# Side-chain preferences at a response regulator surface

A protein surface that mixes greasy and charged groups sets a binder two tasks at once. It must cover the nonpolar side chains closely, and it must leave the nearby charges and backbone groups with partners or with access to water. The site examined here, on a response regulator from a Candidatus Competibacteraceae bacterium, was of this kind, with leucine, isoleucine and proline lying among arginine, lysine and aspartate on helices and adjoining loops.

Target sequence: MIYVIDDDVSIRKALQRLLQSAGLPVCIFPSGDALLATVVPVAADCLIVDMHGPDGTGLELQQRLLQMGVRAPVIFTTGFDSEETRSKARQAGAVAFFLKPVDGQALLDAINSALEQAAP

Starting binder, a 63-residue minibinder: SIYRMMLEKELIRAKQDYLVAGFILNSPNLPKYSKEMQNEFRRDYKEAKKRIKEVERKLKALQ

Backbone model:
Amino acid sequence: MIYVIDDDVSIRKALQRLLQSAGLPVCIFPSGDALLATVVPVAADCLIVDMHGPDGTGLELQQRLLQMGVRAPVIFTTGFDSEETRSKARQAGAVAFFLKPVDGQALLDAINSALEQAAP
Amino acid sequence: SIYRMMLEKELIRAKQDYLVAGFILNSPNLPKYSKEMQNEFRRDYKEAKKRIKEVERKLKALQ
Repeated sequence: MIYVIDDDVSIRKALQRLLQSAGLPVCIFPSGDALLATVVPVAADCLIVDMHGPDGTGLELQQRLLQMGVRAPVIFTTGFDSEETRSKARQAGAVAFFLKPVDGQALLDAINSALEQAAP
Repeated sequence: SIYRMMLEKELIRAKQDYLVAGFILNSPNLPKYSKEMQNEFRRDYKEAKKRIKEVERKLKALQ
């Protein structure tokens, strides 16, 4: 399952449409709290997380997942690009980082790469 | 300003819609969709393109 976490309904729906067009199973959530109230991701999943959400940063969600022992790969998206932002995403262990608007093929390639690395 | 920030967010939304519709329209999977869905993708692409131009004009006017 691919999980998209973004507080912007337009961005969530656009990314859902992209991923569905590629045949990927996708669920969308407005926040990390909404995600975790519904499901605990597993290693075969992949998360696409907005770094700036309404209930905290995407980095905080990733820290919560790590504390829970969740090994699903995380890809960050952001509306703001800076070396500080990229460094924080790298330190958190994100497998990829994208500035919005996210290129469709680049995102699909990153997801496929992340899922291949998570396989035994 | 708050207004500039709203326009910048709208620009990102419109550009994202444009990229996604364009990706689908150029996909080898496009013929697998119904004609109705294919026409919806074409409308979405055109509308996103128009919205990008409109928002860019408004942002330039704030210079």

All structures and effects on binding described here were computed, and none was measured. Each variant carried one or more swaps in the binder and was compared with the current lead, initially the starting design.

In the starting model, binder helix 1 made most of the contacts. Its Arg13 paired with target Asp8, while Ile12, Lys15, Gln16 and Leu19 lay along the target loop running from Lys100 to Val102. Further along the binder helix, Val20, Phe23 and Ile24 met the target surface around Arg17, Leu18 and Ser21. From binder helix 3, Phe41 and Asp44 both reached target Arg17.

## Helix 3, the charged contacts and the Pro101 loop

Asn39Lys was predicted to be neutral. Neither side chain at this helix 3 position kept up any contact with the target, so the added positive charge had no evident partner. The starting design remained the current lead.

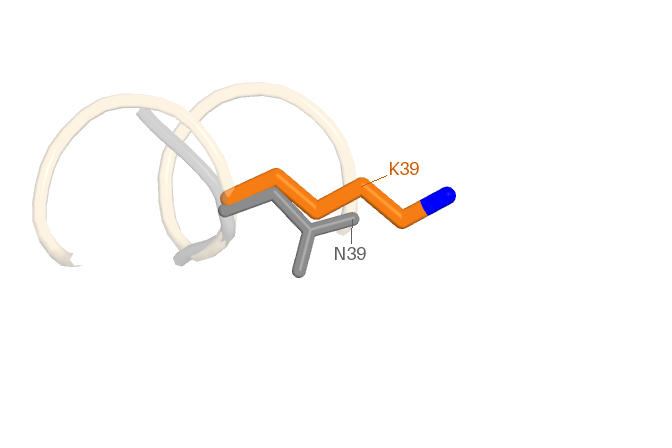
Asn39Lys, with no target residue near enough to draw; in all close-ups the old side chain is gray, the new one orange and target residues blue. Each close-up shows one of several predicted models, with close polar atoms joined by dashes; the discussion ignores those that don't recur across predictions.

Lys15Arg was predicted to diminish binding and was not kept. Both lysine and arginine rested against target Pro101, so the contacts did not explain the loss. The broad guanidinium group may have suited this spot less well than lysine's slimmer chain, despite carrying the same charge.

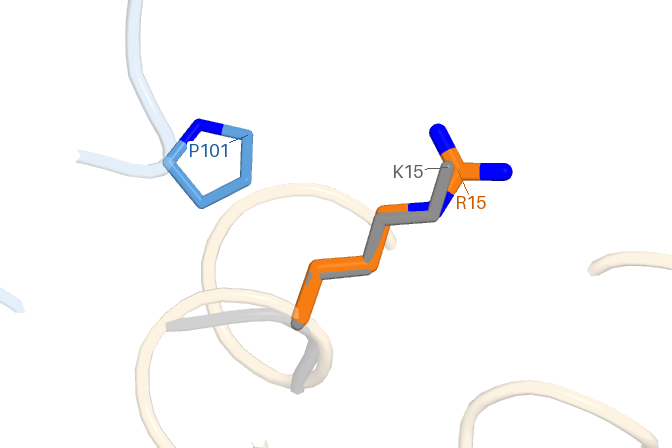
Lys15Arg beside target Pro101.

With Asp44Ser, predicted affinity decreased sharply. Asp44 had formed a salt bridge from helix 3 to target Arg17, and the serine variant could not be placed reliably on the target. Serine is short and uncharged, which suggested that the charge pair helped to position the binder.

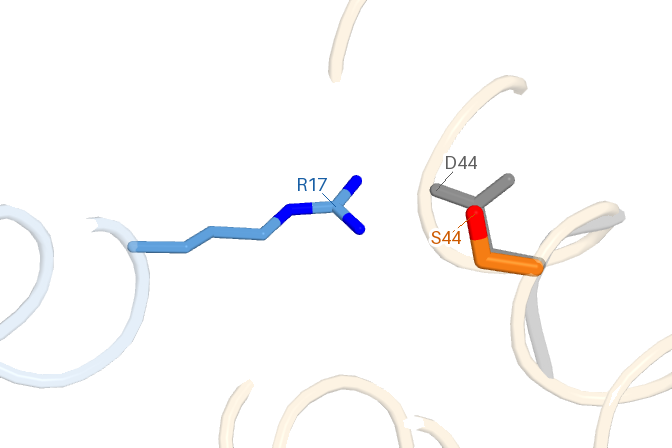
Asp44Ser, superimposed on the earlier design's pose, with target Arg17.

Leu19Val was predicted to be strongly deleterious. Leu19, in helix 1, had leaned on the ring of target Pro101, whereas the valine variant had no dependable binding geometry. Valine is a carbon shorter and branches next to the backbone, so it may have fallen short of the proline.

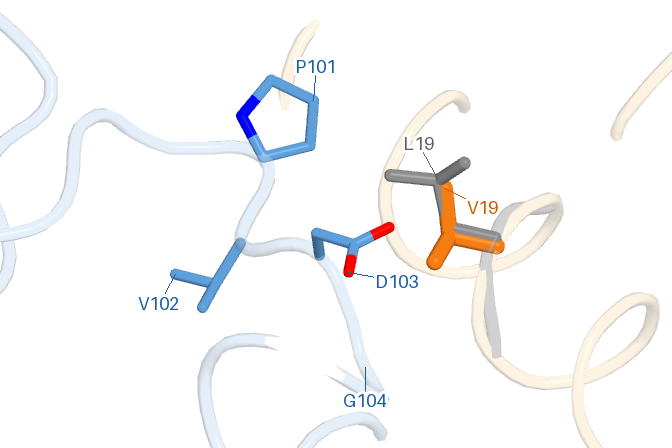
Leu19Val, overlaid on the earlier pose, near target Pro101, Val102, Asp103 and Gly104.

Arg13Leu came out behind in the prediction. Arginine had touched target Asp8 and Ser10 and formed a salt bridge with the aspartate. Leucine still reached Asp8 and picked up target Ile11, but lost Ser10 and the charge pair. The new nonpolar contact apparently did not make up for leaving a carboxylate beside a hydrocarbon.

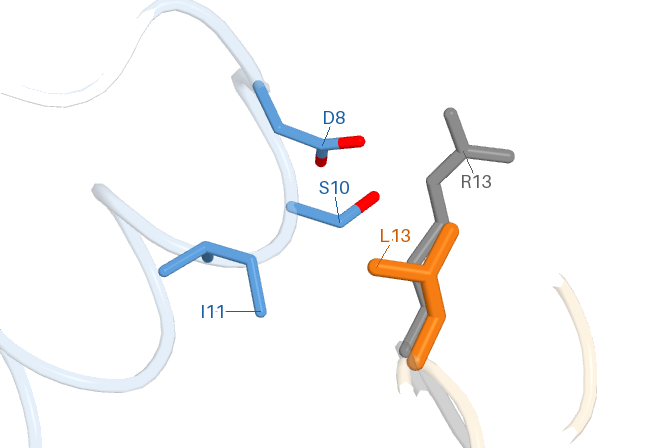
Arg13Leu with target Asp8, Ser10 and Ile11.

Asp44Trp was predicted to diminish binding greatly. The salt bridge to target Arg17 was again removed, and the model again gave no trustworthy complex. An indole ring can stack against arginine, but it offered no rescue here. Since both a small and a large replacement fared badly, the missing negative charge was the simplest shared explanation.

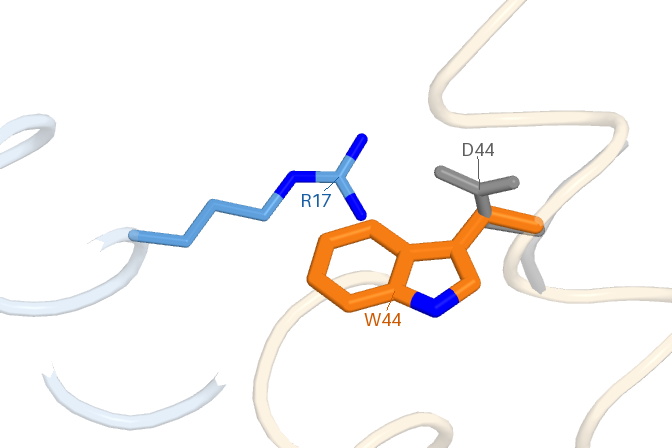
Asp44Trp, superimposed on the earlier pose, with target Arg17.

Leu19Phe came out far behind in the prediction. The leucine contact with target Pro101 gave way to an uncertain placement of the whole binder. Phenylalanine is amply hydrophobic, so its large, rigid ring may simply have been the wrong shape for the space beside the loop.

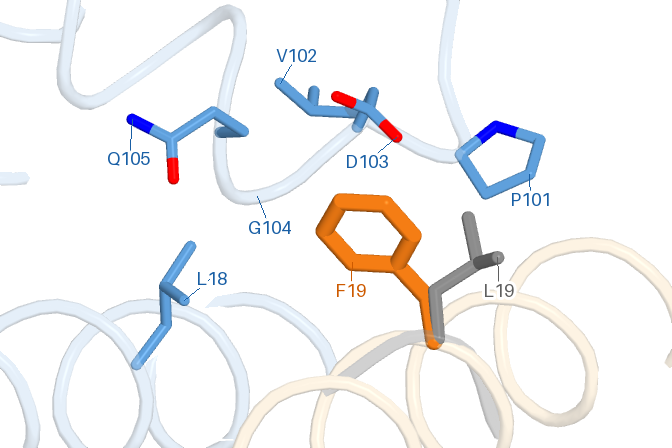
Leu19Phe, overlaid on the earlier pose, among target Leu18 and Pro101 through Gln105.

Predicted affinity also decreased steeply with Leu19Ile. Here too, no reliable arrangement replaced the one in which leucine met target Pro101. Isoleucine matches leucine in size but branches closer to the backbone, which suggested that the starting design was sensitive to small changes of shape at this position. Leu19 was retained.

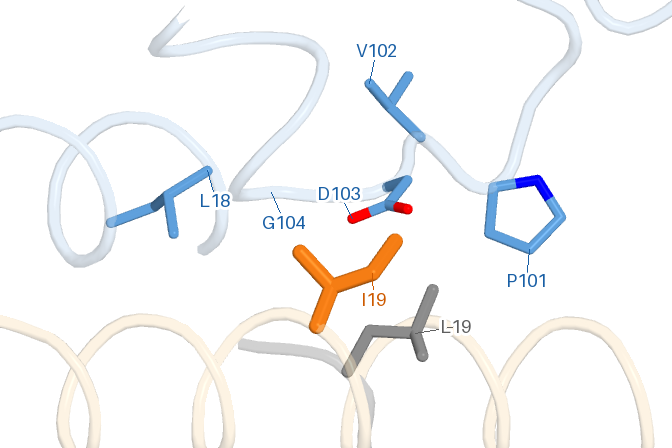
Leu19Ile near target Leu18 and Pro101 through Gly104.

## The patch around Leu18 and Leu108

Phe23Arg was predicted to be highly deleterious. The phenyl ring, on helix 1, had covered target Leu18, Gly104, Gln105 and Leu108, and with arginine the binder had no well-defined position. Bringing a charge onto this leucine-rich patch would probably mean stripping it of water with little in return.

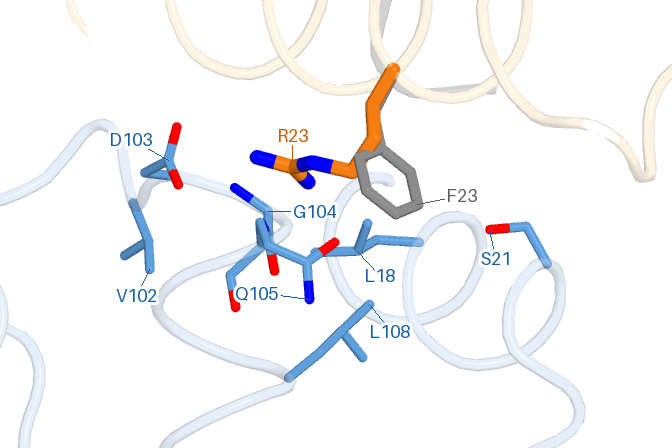
Phe23Arg, superimposed on the earlier pose, with target Leu18, Ser21, Val102 through Gln105, and Leu108.

Phe23Leu likewise fell far behind in the prediction. Although leucine preserved the nonpolar character, it gave no credible model of the complex. Together, these swaps suggested that the patch needed the reach and flat face of an aromatic ring. The starting design was still the current lead.

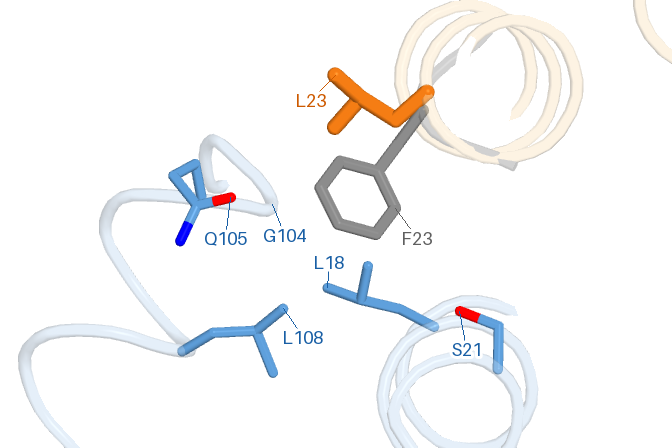
Phe23Leu, overlaid on the earlier pose, with target Leu18, Ser21, Gly104, Gln105 and Leu108.

## The periphery and the Arg17 and Asp8 side

Lys58Met was predicted to boost binding, and this variant became the current lead. Neither residue, near the end of helix 3, had a lasting contact with the target. Elsewhere, binder Asn29 in helix 2 gained a hydrogen bond to the backbone of target Ser21. The effect was presumably indirect, perhaps a small adjustment of the binder's helices, although the contacts did not show how it arose.

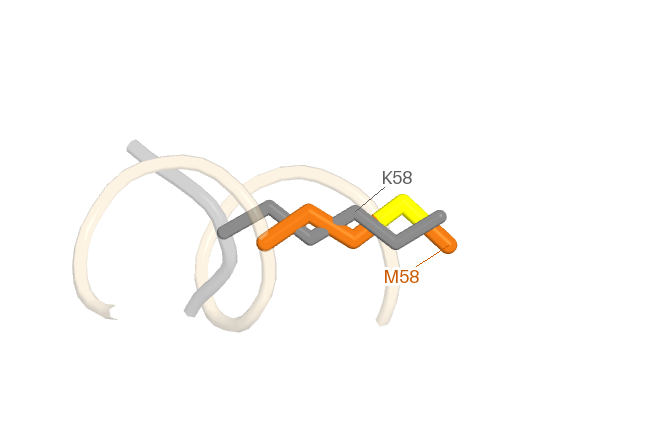
Lys58Met, with no target residue close enough to be shown.

Ala21Leu was predicted to be beneficial and was carried forward with Met58. Alanine at this helix 1 position had not engaged the target, while leucine just grazed target Arg17. Binder Phe23 meanwhile lost its contact with target Gly104. So light a touch explained little, and the larger side chain may also have filled space between the binder's own helices.

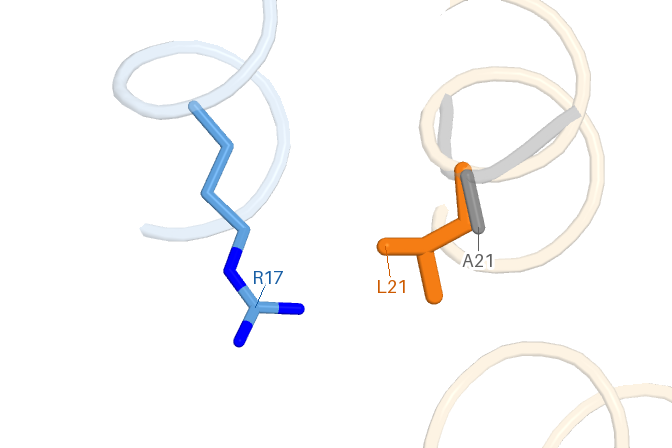
Ala21Leu beside target Arg17.

Ile12Met + Arg13Glu + Gln16Leu + Glu40Tyr was predicted to diminish binding severely. In the current lead, Ile12 had lain against target Lys100, and Arg13 had paired with target Asp8. Gln16 had contacted target Ile11, Pro101 and Val102, with a hydrogen bond to the Val102 backbone, and Glu40 in helix 3 had by then formed a salt bridge with target Arg17.

The variant could not be positioned with any certainty and was discarded. It put a negative charge where the aspartate's partner had been, and it removed the groups that bonded to Val102 and paired with Arg17. Any of these changes could have been costly, and no single swap could be assigned the loss.

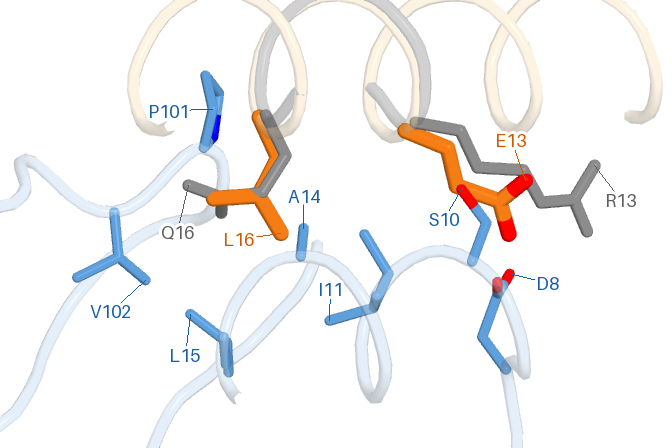
Gln16Leu and Arg13Glu, superimposed on the earlier pose, with target Asp8, Ser10, Ile11, Ala14, Leu15, Pro101 and Val102.

With Ala14Leu in binder helix 1, predicted affinity decreased. Neither side chain had a persistent target contact, and binder Asp17 even gained a salt bridge to target Arg17. The contacts therefore did not account for the result, though extra bulk may have disturbed the binder's internal packing. Alanine was kept.

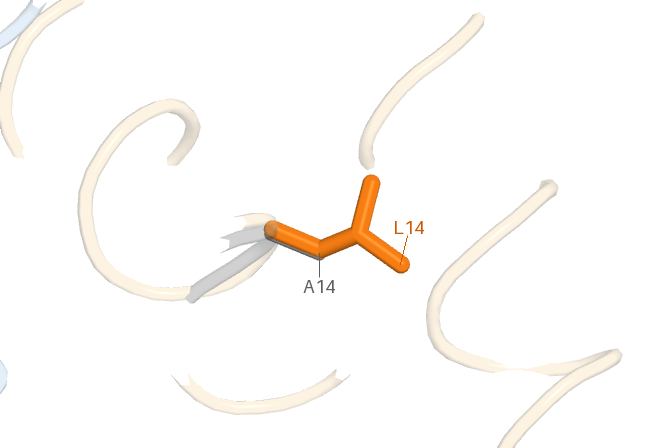
Ala14Leu, with no target residue within drawing range.

## The helix 1 face and its supporting helices

Phe23Tyr + Pro31Lys + Met37Asp + Tyr45Phe came out ahead in the prediction and became the current lead, with all four swaps retained. Tyr23 met target Leu18, Gln105 and Leu108, just as phenylalanine had, consistent with a need for an aromatic ring there. Position 31 in helix 2 and positions 37 and 45 in helix 3 stayed clear of the target before and after. They may have acted through the binder's fold, but the gain could not be attributed to any one swap.

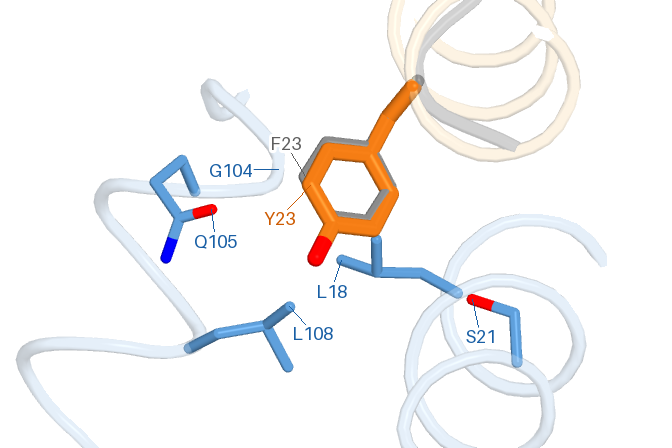
Phe23Tyr with target Leu18, Ser21, Gly104, Gln105 and Leu108.

Gln16Tyr was predicted to be strongly deleterious. Tyrosine preserved the contacts with target Ile11, Pro101 and Val102 and extended them to Leu15 and Lys100, but the hydrogen bond to the Val102 backbone disappeared. A backbone group that is covered without a partner is costly, and the wider contact apparently could not compensate. The earlier variant containing Leu16 had also lacked this amide, though among other changes.

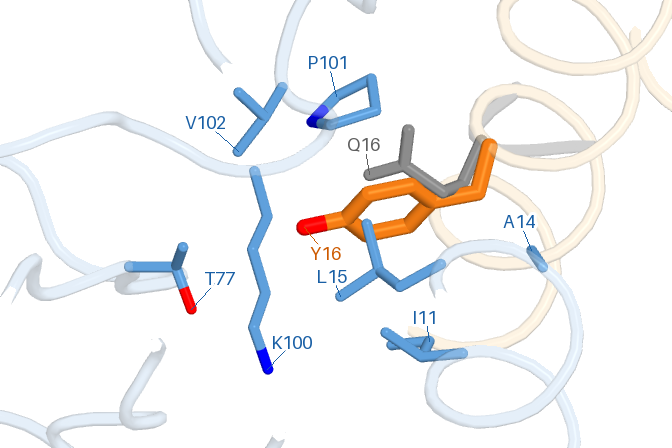
Gln16Tyr among target Ile11, Ala14, Leu15, Thr77, Lys100, Pro101 and Val102.

Leu19Ile, now made in the current lead, was predicted to be neutral. Isoleucine maintained the contact with target Pro101 and added one with Asp103, without a clear benefit, so leucine stayed. The same swap had been very damaging in the prediction for the starting design. The intervening changes may have steadied the complex enough to accommodate a different branching pattern.

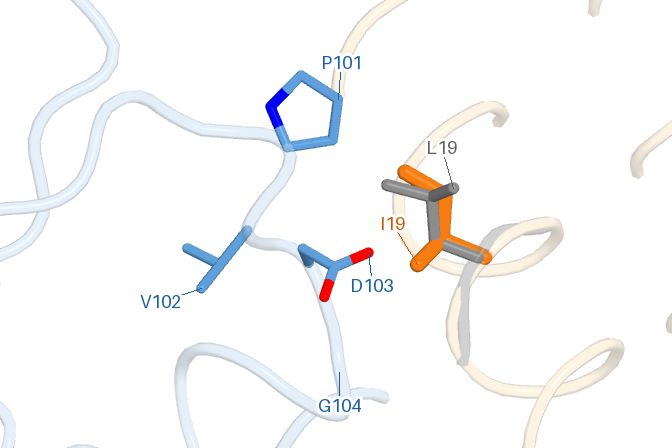
Leu19Ile beside target Pro101, Val102, Asp103 and Gly104.

Ile12Lys was predicted to diminish binding greatly and was dropped. Isoleucine had rested against target Lys100, whereas lysine lost that contact and only brushed target Ile11, Gly79 and Pro101. A plausible reading was that a nonpolar side chain could use the hydrocarbon stem of Lys100, while a second positive charge was repelled.

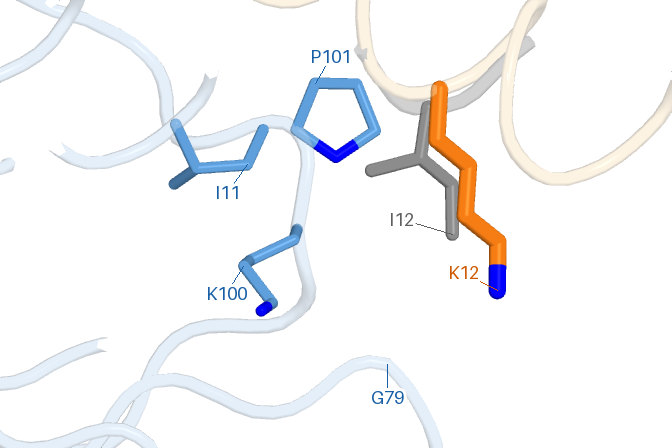
Ile12Lys with target Ile11, Gly79, Lys100 and Pro101.

## The resulting interface

The best design overall carried Ala21Leu + Phe23Tyr + Pro31Lys + Met37Asp + Tyr45Phe + Lys58Met. It came out far ahead of the starting design in the prediction, with a confidently modelled interface.

Final sequence: SIYRMMLEKELIRAKQDYLVLGYILNSPNLKKYSKEDQNEFRRDFKEAKKRIKEVERMLKALQ

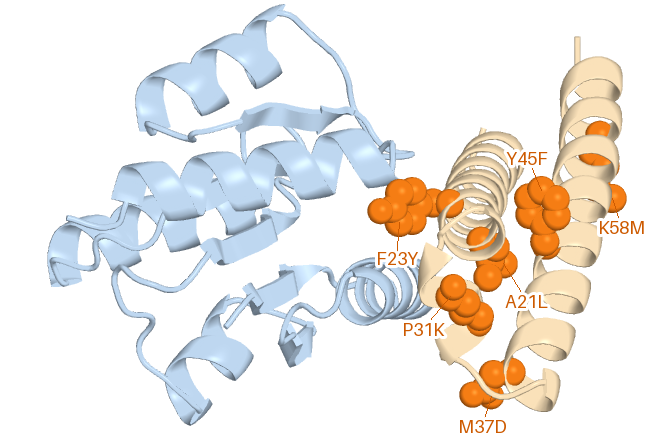
The whole final complex, with the target in pale blue, the binder in pale orange and the side chains that differ from the start as orange spheres.

The original core was largely preserved. Around it, binder Asn29 and Tyr33 now met target Ser21, and Glu40 joined Asp44 in pairing with target Arg17. Most retained swaps lay away from the target, so their contribution was probably indirect.

For this target, the predictions favored a helix presenting an aromatic ring, phenylalanine or tyrosine, at binder position 23 over target Leu18 and Leu108. They favored leucine at 19 against target Pro101, with isoleucine tolerated only in the later design, along with lysine at 15 beside the same proline and nonpolar isoleucine at 12 against target Lys100. The preferred polar anchors were glutamine at 16 for the target's Val102 backbone, arginine at 13 for target Asp8, and aspartate at 44 for target Arg17. Binder Val20, Ile24 and Phe41 completed the modelled interface but were never varied.

The predictions disfavored a positive charge at binder position 12, a non-aromatic residue at 23, a smaller or aromatic residue at 19, and added bulk at 14 or 15. They also consistently disfavored giving up one of the polar anchors, even when the replacement touched more of the target.